User: Which surface does this nanobody cover on its target, a bacterial HEPN domain-containing protein?

Target: MKIEEHIQYWIASADDDLDTAEKLFAAEKFDWCLFLGHLVLEKALKAHFVKDSNNQMPPRTHNLLKLAEKTRVPLNEELSLFLDEVSDFNLEVRYPQYKKDFQKKCTREFCEGKFIRIKEHYQWLKSLITSGA

Starting nanobody: QWQLVESGGGLVQAGGSLRLSCTASGFWVSDAVMGWYRQTAGNEREWVALIDDGGQTQYADSVKGRFTISRDNAKNTVYLQMNSLKPEDTAVYYCTAIEWDEDEGHVRYWGQGTPVTVSS

Structure prediction before any mutation:
Amino acid sequence: MKIEEHIQYWIASADDDLDTAEKLFAAEKFDWCLFLGHLVLEKALKAHFVKDSNNQMPPRTHNLLKLAEKTRVPLNEELSLFLDEVSDFNLEVRYPQYKKDFQKKCTREFCEGKFIRIKEHYQWLKSLITSGA
Amino acid sequence: QWQLVESGGGLVQAGGSLRLSCTASGFWVSDAVMGWYRQTAGNEREWVALIDDGGQTQYADSVKGRFTISRDNAKNTVYLQMNSLKPEDTAVYYCTAIEWDEDEGHVRYWGQGTPVTVSS
């Protein structure tokens, strides 16, 4: 697979998951919306990894900050803390002992606030790919 | 190994009906968000319907009132009942699922696609 096709594979896959996340938000499935939000950012960072590593396969990891550290995406403290927080969404659903606590935490206000930030960062990550250089 | 296998596509006249089936293996459809997309040549995939893990359904505006997504947990199968079909419904229909994988986290799976042709 050519490098550009590989990058676009991850972006297209992230776009599909974002589309699904929007529908789950509308259905008030807030926990599922945030699971997909994590997946959207993971795939966007995998697209950056492919770009920055000259077409190497991205590592198998759910830790967004660790993945971002292997890319040229600029990191600051705010983004690093956010990526760590979003990574925890995947972990909290993964284990039954945490799932009920996470579902209670996922009010509309909580999910909407996080989902807005996820979408903003995703659009920014996409813009960095299309702007090149 | 997770797998989705679609069936039930074919040729039908406008105004007719088809039922698509999607059988999952490797996970329970009742634990996943299941859905259908469709694609015409040279175009991006278009979302059609979903059924969430609680059984709530959603539909694209273009198919509301004509299409019904459902599931049979005992058969581990999701259906798309398509009524009042129109030529613009002609596409390859893909089943999709989002489910938990121990190694990869939440992952989206796609079926192979089943073609539907609606003739006038």
């Amino acid at each position: 697979m050519k490098i550009e096709e590989h990058i676009q594979y991850w972006i297209a896959s992230a776009d599909d998951d974002l589309d699904t996340a929007e529908k789950l938000f509308a259905a008030e499935k807030f926990d599922w919306c945030l699971f997909l939000g994590h997946l959207v950012l993971e795939k966007a960072l995998k697209a950056h990894f492919v770009k920055d590593s000259n077409n190497q396969m991205p590592p198998r990891t759910h830790n967004l900050l660790k993945l971002a550290e292997k890319t040229r995406v600029p990191l600051n403290e705010e983004l690093s803390l956010f990526l760590d927080e979003v990574s925890d969404f995947n972990l909290e659903v993964r284990y039954p002992q945490y799932k009920k606590d996470f579902q209670k935490k996922c009010t509309r206000e909580f999910c909407e606030g996080k989902f807005i930030r996820i979408k903003e960062h995703y659009q920014w990550l996409k813009s960095l790919i299309t702007s090149g250089a | 190994q997770w797998q989705l296998v679609e069936s039930g596509g074919g040729l039908v006249q406008a105004g007719g009906s088809l039922r698509l089936s999607c059988t999952a293996s490797g996970f329970w459809v009742s634990d996943a968000v299941m859905g259908w997309y469709r694609q015409t040549a040279g175009n991006e995939r278009e979302w059609v319907a979903l059924i969430d893990d609680g059984g709530q359904t959603q539909y694209a505006d273009s198919v509301k009132g004509r299409f019904t997504i459902s599931r049979d947990n005992a058969k581990n199968t999701v259906y798309l009942q398509m009524n009042s079909l129109k030529p613009e419904d002609t596409a390859v229909y893909y089943c999709t699922a989002i489910e938990w994988d121990e190694d990869e986290g939440h992952v989206r799976y796609w079926g192979q696609g089943t073609p539907v042709t609606v003739s006038s």

Expert: The modelled site is mostly helical, mixing aromatic and aliphatic side chains with charged ones, and includes some loop residues. All structures and outcomes here are model predictions, untested by experiment. The starting design has no reliably predicted binding position. Numbering is sequential along each chain, not by an antibody scheme.

User: What does G105R do in the binder's CDR3?

Expert: It is predicted to bind worse than the start, which remains the current lead. Flexible glycine becomes long, positive arginine, but neither design is placed well enough for contacts to explain the result.

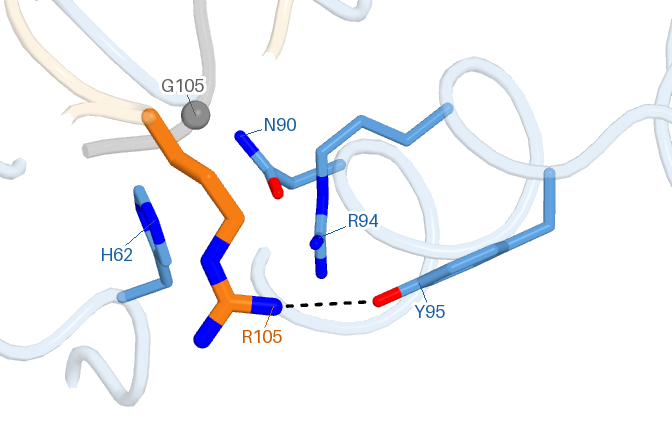
G105R near target His62, Asn90, Arg94 and Tyr95, with the old residue gray, the new orange and the target's blue. The close-ups each come from a single predicted structure, whose polar contacts are dashed; the text goes by what most predictions agree on, which may be fewer bonds.

User: What about V33L in CDR1 with D52W in CDR2?

Expert: The calculation disfavors the pair, so the start stays. Both side chains grow and a negative charge disappears. With the pose still uncertain, the cause is unclear.

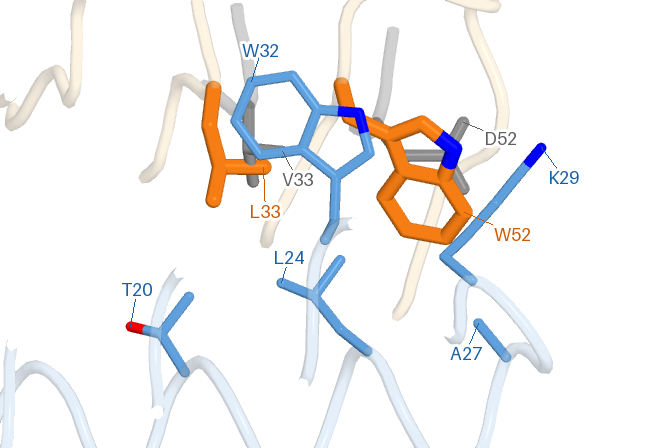
V33L and D52W with target Thr20, Leu24, Ala27, Lys29 and Trp32.

User: And R108K in CDR3?

Expert: Predicted affinity decreases relative to the start. Lysine keeps the charge with fewer hydrogen-bond donors, but no dependable contacts show whether that matters. Arg108 stays.

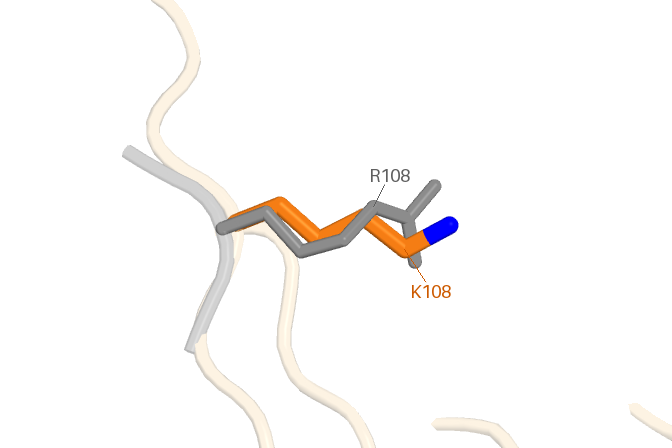
R108K with the old binder overlaid on the new pose and no target residue close enough to draw.

User: How does the trial of G54R in CDR2 with I98V in CDR3 go?

Expert: The modelled interaction gets weaker, and neither is kept. One adds bulk and charge while the other trims a methyl group. The unsettled pose offers no explanation.

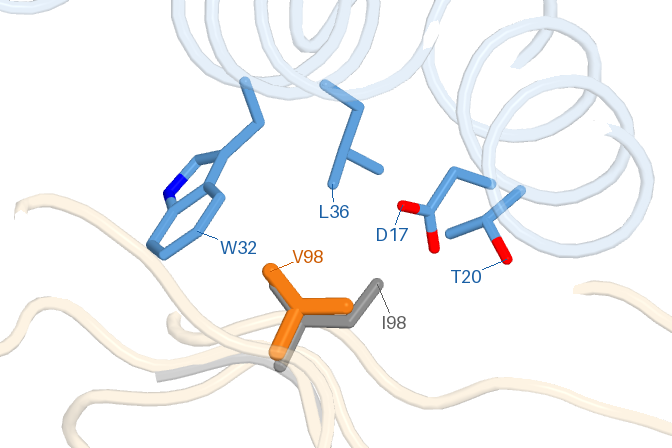
I98V with target Asp17, Thr20, Trp32 and Leu36.

User: What about W100D with D103V, both in CDR3?

Expert: Together they are predicted to destabilize the complex, leaving the start as the current lead. An aromatic residue turns acidic and an acidic one turns nonpolar, again without a trustworthy pose to interpret.

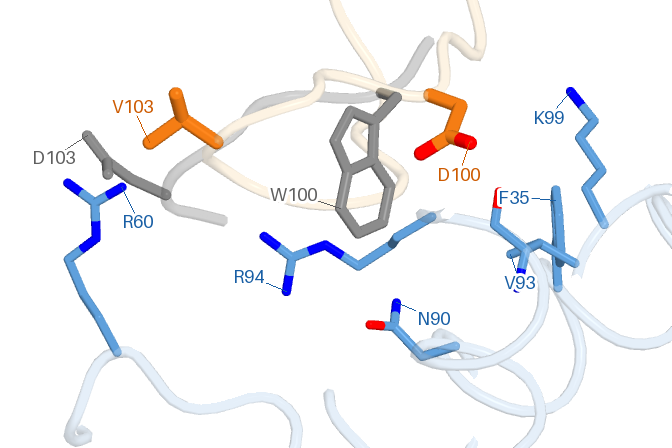
W100D and D103V with target Phe35, Arg60, Val93 and Arg94.

User: And D53Y in CDR2 with H106Q in CDR3?

Expert: This variant is predicted to bind worse than the start and is dropped. Position 53 gains a ring and position 106 stays polar, but their partners on the target cannot be assigned.

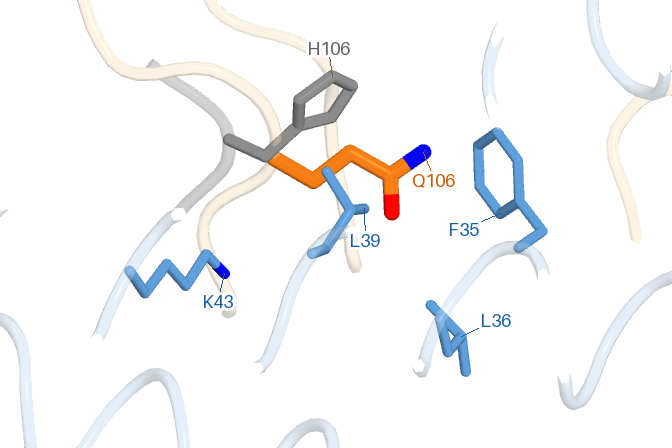
H106Q near target Phe35, Leu36, Leu39 and Lys43, with the old binder overlaid on the new pose.

User: What does H106V do alone?

Expert: Predicted affinity increases, and this becomes the current lead. The binder now has a well-defined modelled position, with its Val106 against target Phe35. A nonpolar side chain plausibly suits that aromatic surface better than histidine does.

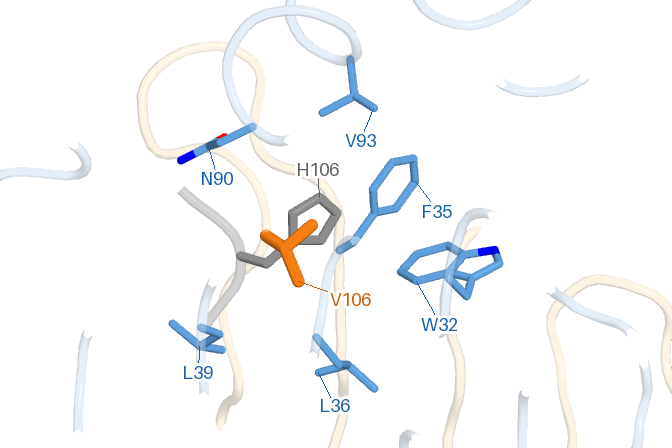
H106V with target Trp32, Phe35, Leu39 and Val93.

User: With Val106 carried forward, what about I98E?

Expert: It is strongly disfavored by the calculation. In the current lead, Ile98 nestles against target Thr20, Trp32 and Leu36, whereas the glutamate variant has no reliable placement. Burying a charge in this largely nonpolar patch is probably costly, and Ile98 stays.

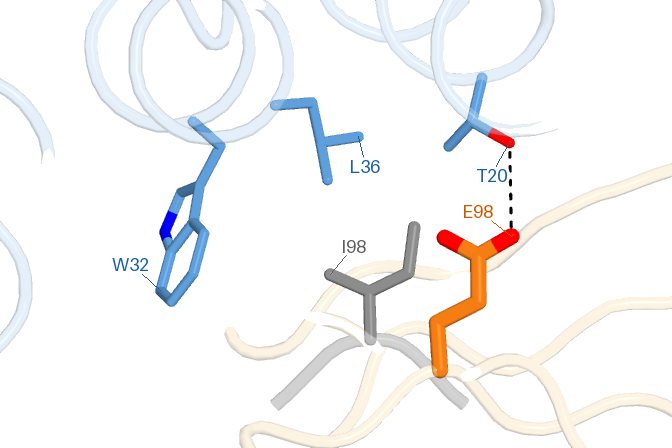
I98E with target Thr20, Trp32 and Leu36.

User: And L50Q in CDR2?

Expert: The modelled interaction gets weaker, so leucine is retained. Binder Leu50 rests against target Lys23, and with glutamine the pose becomes uncertain. Lysine's hydrocarbon stem may suit leucine better than a flexible amide.

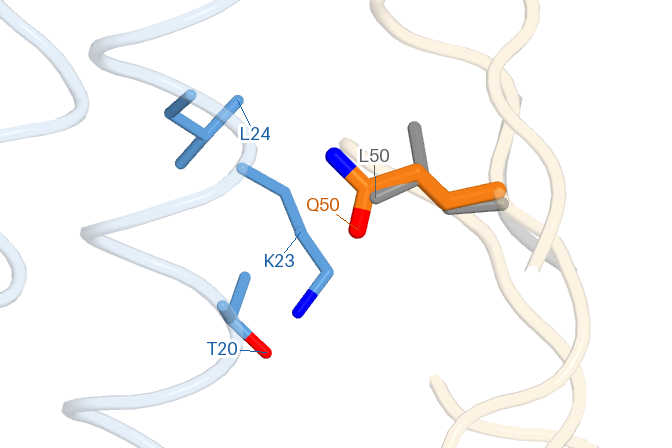
L50Q with target Thr20, Lys23 and Leu24.

User: What happens with G105L?

Expert: It is predicted to bind far worse than the current lead and is discarded. Binder Gly105 only grazes target His62 and Asn90, and the leucine variant cannot be placed with confidence. Since arginine is also disfavored, this spot may need glycine's small size or backbone freedom.

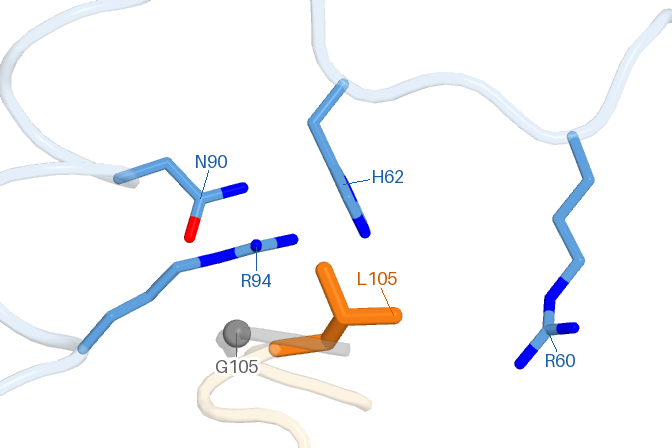
G105L overlaid on the earlier design's pose, with target Arg60, His62, Asn90 and Arg94.

User: How about V33I with L50H?

Expert: Predicted affinity is about unchanged, so the current lead stands. Binder Ile33 meets target Leu24 and Trp32 just as valine does, while His50 keeps the contact with target Lys23 and adds Thr20. Elsewhere, binder Gln58 reaches target Ala27, but binder Arg108 loses a hydrogen bond to the backbone of target Asp16. The gains and losses may cancel.

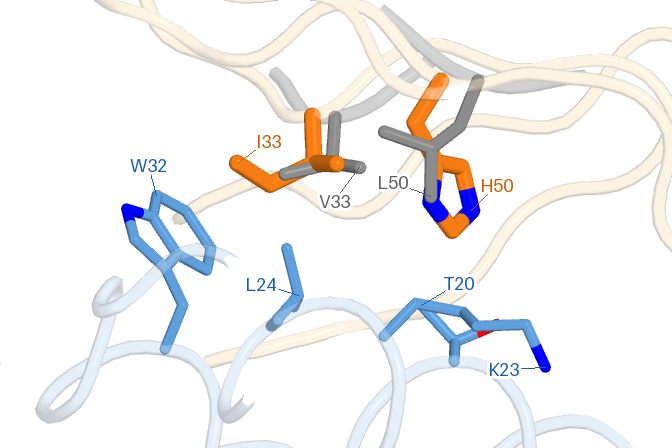
V33I and L50H with target Thr20, Lys23, Leu24 and Trp32.

User: And V33F with D53W?

Expert: The pair is predicted to destabilize the complex greatly and is not kept. In the current lead, Val33 lies against target Leu24 and Trp32. Binder Asp53 forms a salt bridge with target Lys29, and both touches and hydrogen-bonds to Trp32. The variant has no dependable pose. Its large rings may crowd the area around Trp32, though neither replacement can be blamed separately.

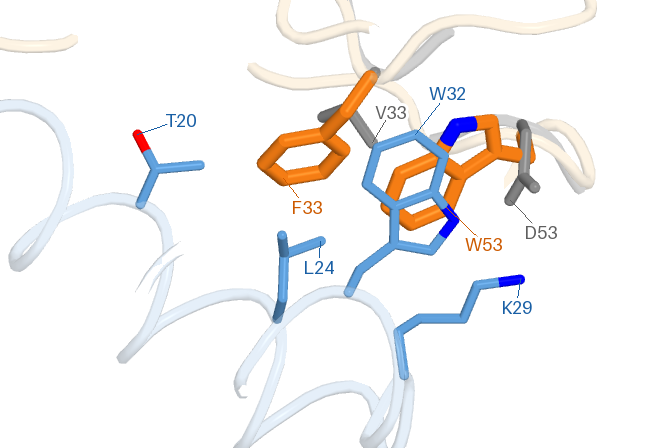
V33F and D53W overlaid on the earlier design's pose, with target Thr20, Leu24, Lys29 and Trp32.

User: What does E99G do in CDR3?

Expert: The calculation favors it, and it joins Val106 in the current lead. Glutamate and glycine both merely brush target Trp32, so contacts do not explain the gain. Removing a charge or freeing the loop might contribute.

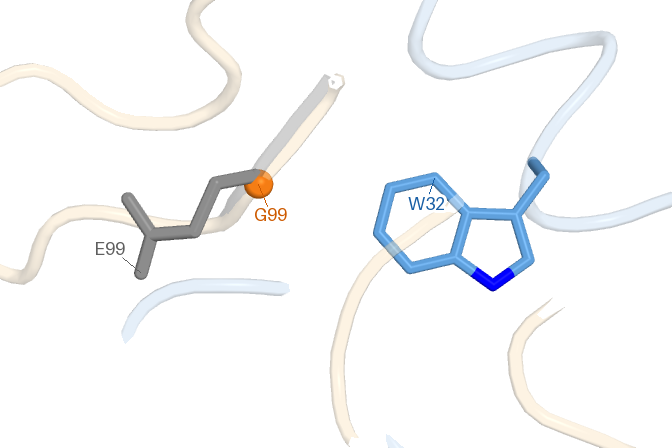
E99G beside target Trp32.

User: On that background, what about I98H?

Expert: Predicted affinity decreases, and isoleucine stays. Histidine keeps the contacts with target Thr20 and Leu36 and adds a hydrogen bond to Asp17, but loses Trp32. Nonpolar packing seems to be worth more here than the new polar bond, consistent with the glutamate trial.

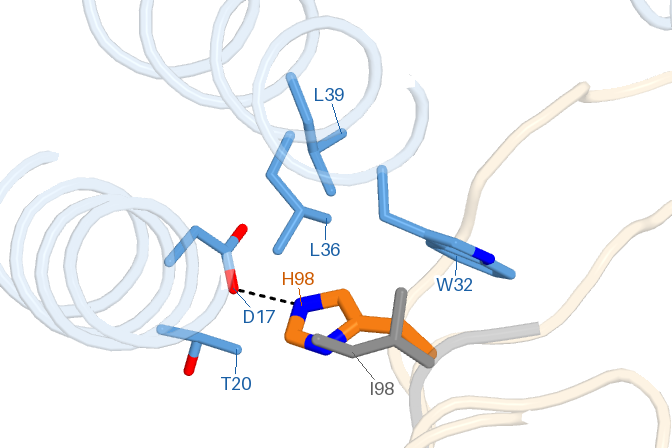
I98H with target Asp17, Thr20, Trp32 and Leu36.

User: And V106W?

Expert: The modelled interaction is about as strong as before, so the current lead keeps valine. Tryptophan extends from target Phe35 to Trp32 and Val93. Binder Trp100 gains contact with target Asn90, and binder Arg108 with target Asp16, while a backbone hydrogen bond between binder Asp103 and target Arg94 disappears. The position apparently accepts small or large hydrophobic residues, with no net reward for extra contact.

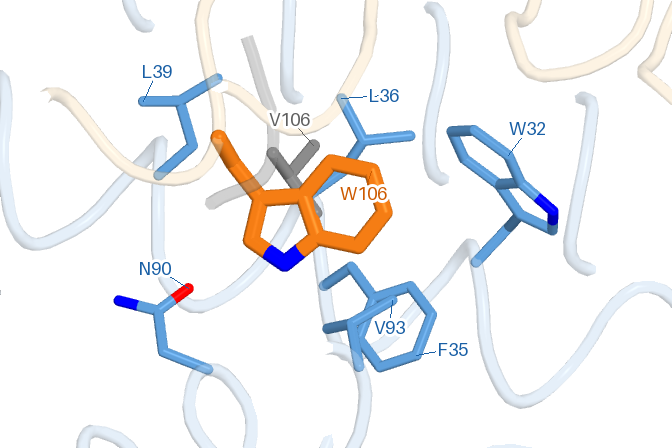
V106W with target Trp32, Phe35, Asn90 and Val93.

User: What about D52Y with W100F?

Expert: This variant is predicted to bind far better and becomes the current lead. Where binder Asp52 touches only target Lys29, tyrosine also covers Leu24 and Ala27. Binder Phe100 keeps tryptophan's contact with target Val93 and adds Arg94, and binder Val106 now reaches target Leu39.

In exchange, binder Asp53 loses its salt bridge to Lys29, and binder Gln58 no longer touches target Lys23 or hydrogen-bonds to its backbone. Broader packing may outweigh these losses, but neither replacement is tried alone. Nor is a ring at 52 a guarantee, since D52W with V33L is disfavored on the starting design.

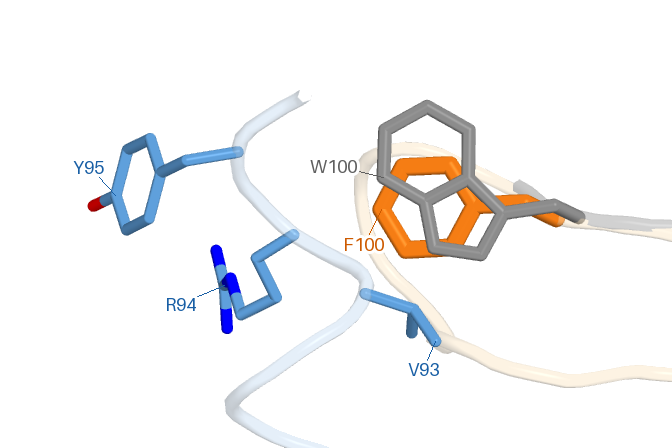
W100F with target Val93, Arg94 and Tyr95.

User: Which design ranks best overall?

Expert: The one carrying D52Y, E99G, W100F and H106V. It has a confidently modelled interface and is predicted to bind far better than the start.

Its sequence: QWQLVESGGGLVQAGGSLRLSCTASGFWVSDAVMGWYRQTAGNEREWVALIYDGGQTQYADSVKGRFTISRDNAKNTVYLQMNSLKPEDTAVYYCTAIGFDEDEGVVRYWGQGTPVTVSS

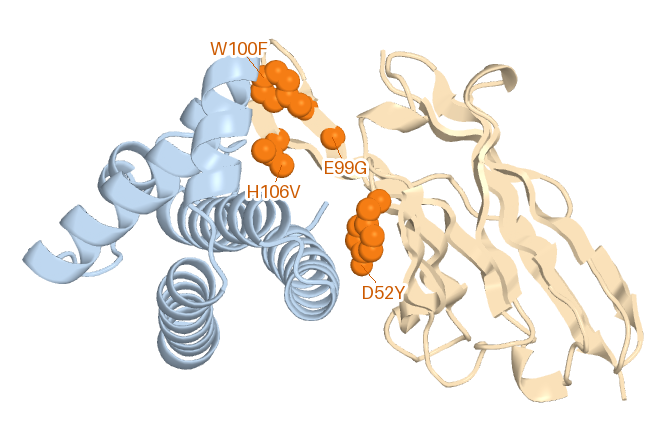
The whole complex, with the target pale blue, the binder pale orange and side chains that differ from the start as orange spheres.

User: What does this target want from a binder?

Expert: The predictions favor hydrophobic and aromatic side chains over its helices. Binder Ile98 covers target Thr20, Trp32 and Leu36, and binder Val106 covers Phe35, Leu39 and Val93. A compact aliphatic residue at binder position 33 suits target Leu24 and Trp32, while binder Trp47 and Leu50 lie along target Lys23. Tyr52 and Phe100 are favored as a pair, and glycine is preferred at 99 and 105.

Polar partners complete the modelled interface, though most are never varied alone. Binder Arg45, Arg108 and Glu104 form salt bridges with target Asp16, Asp17 and Arg60, respectively. Binder Tyr37 hydrogen-bonds to target Asp19 and Thr20, and binder Asp53 to target Trp32.

In the binder, the calculations argue against charged or polar residues at 98, bulk at 105, glutamine at 50, lysine at 108, and large rings at 33 and 53 together.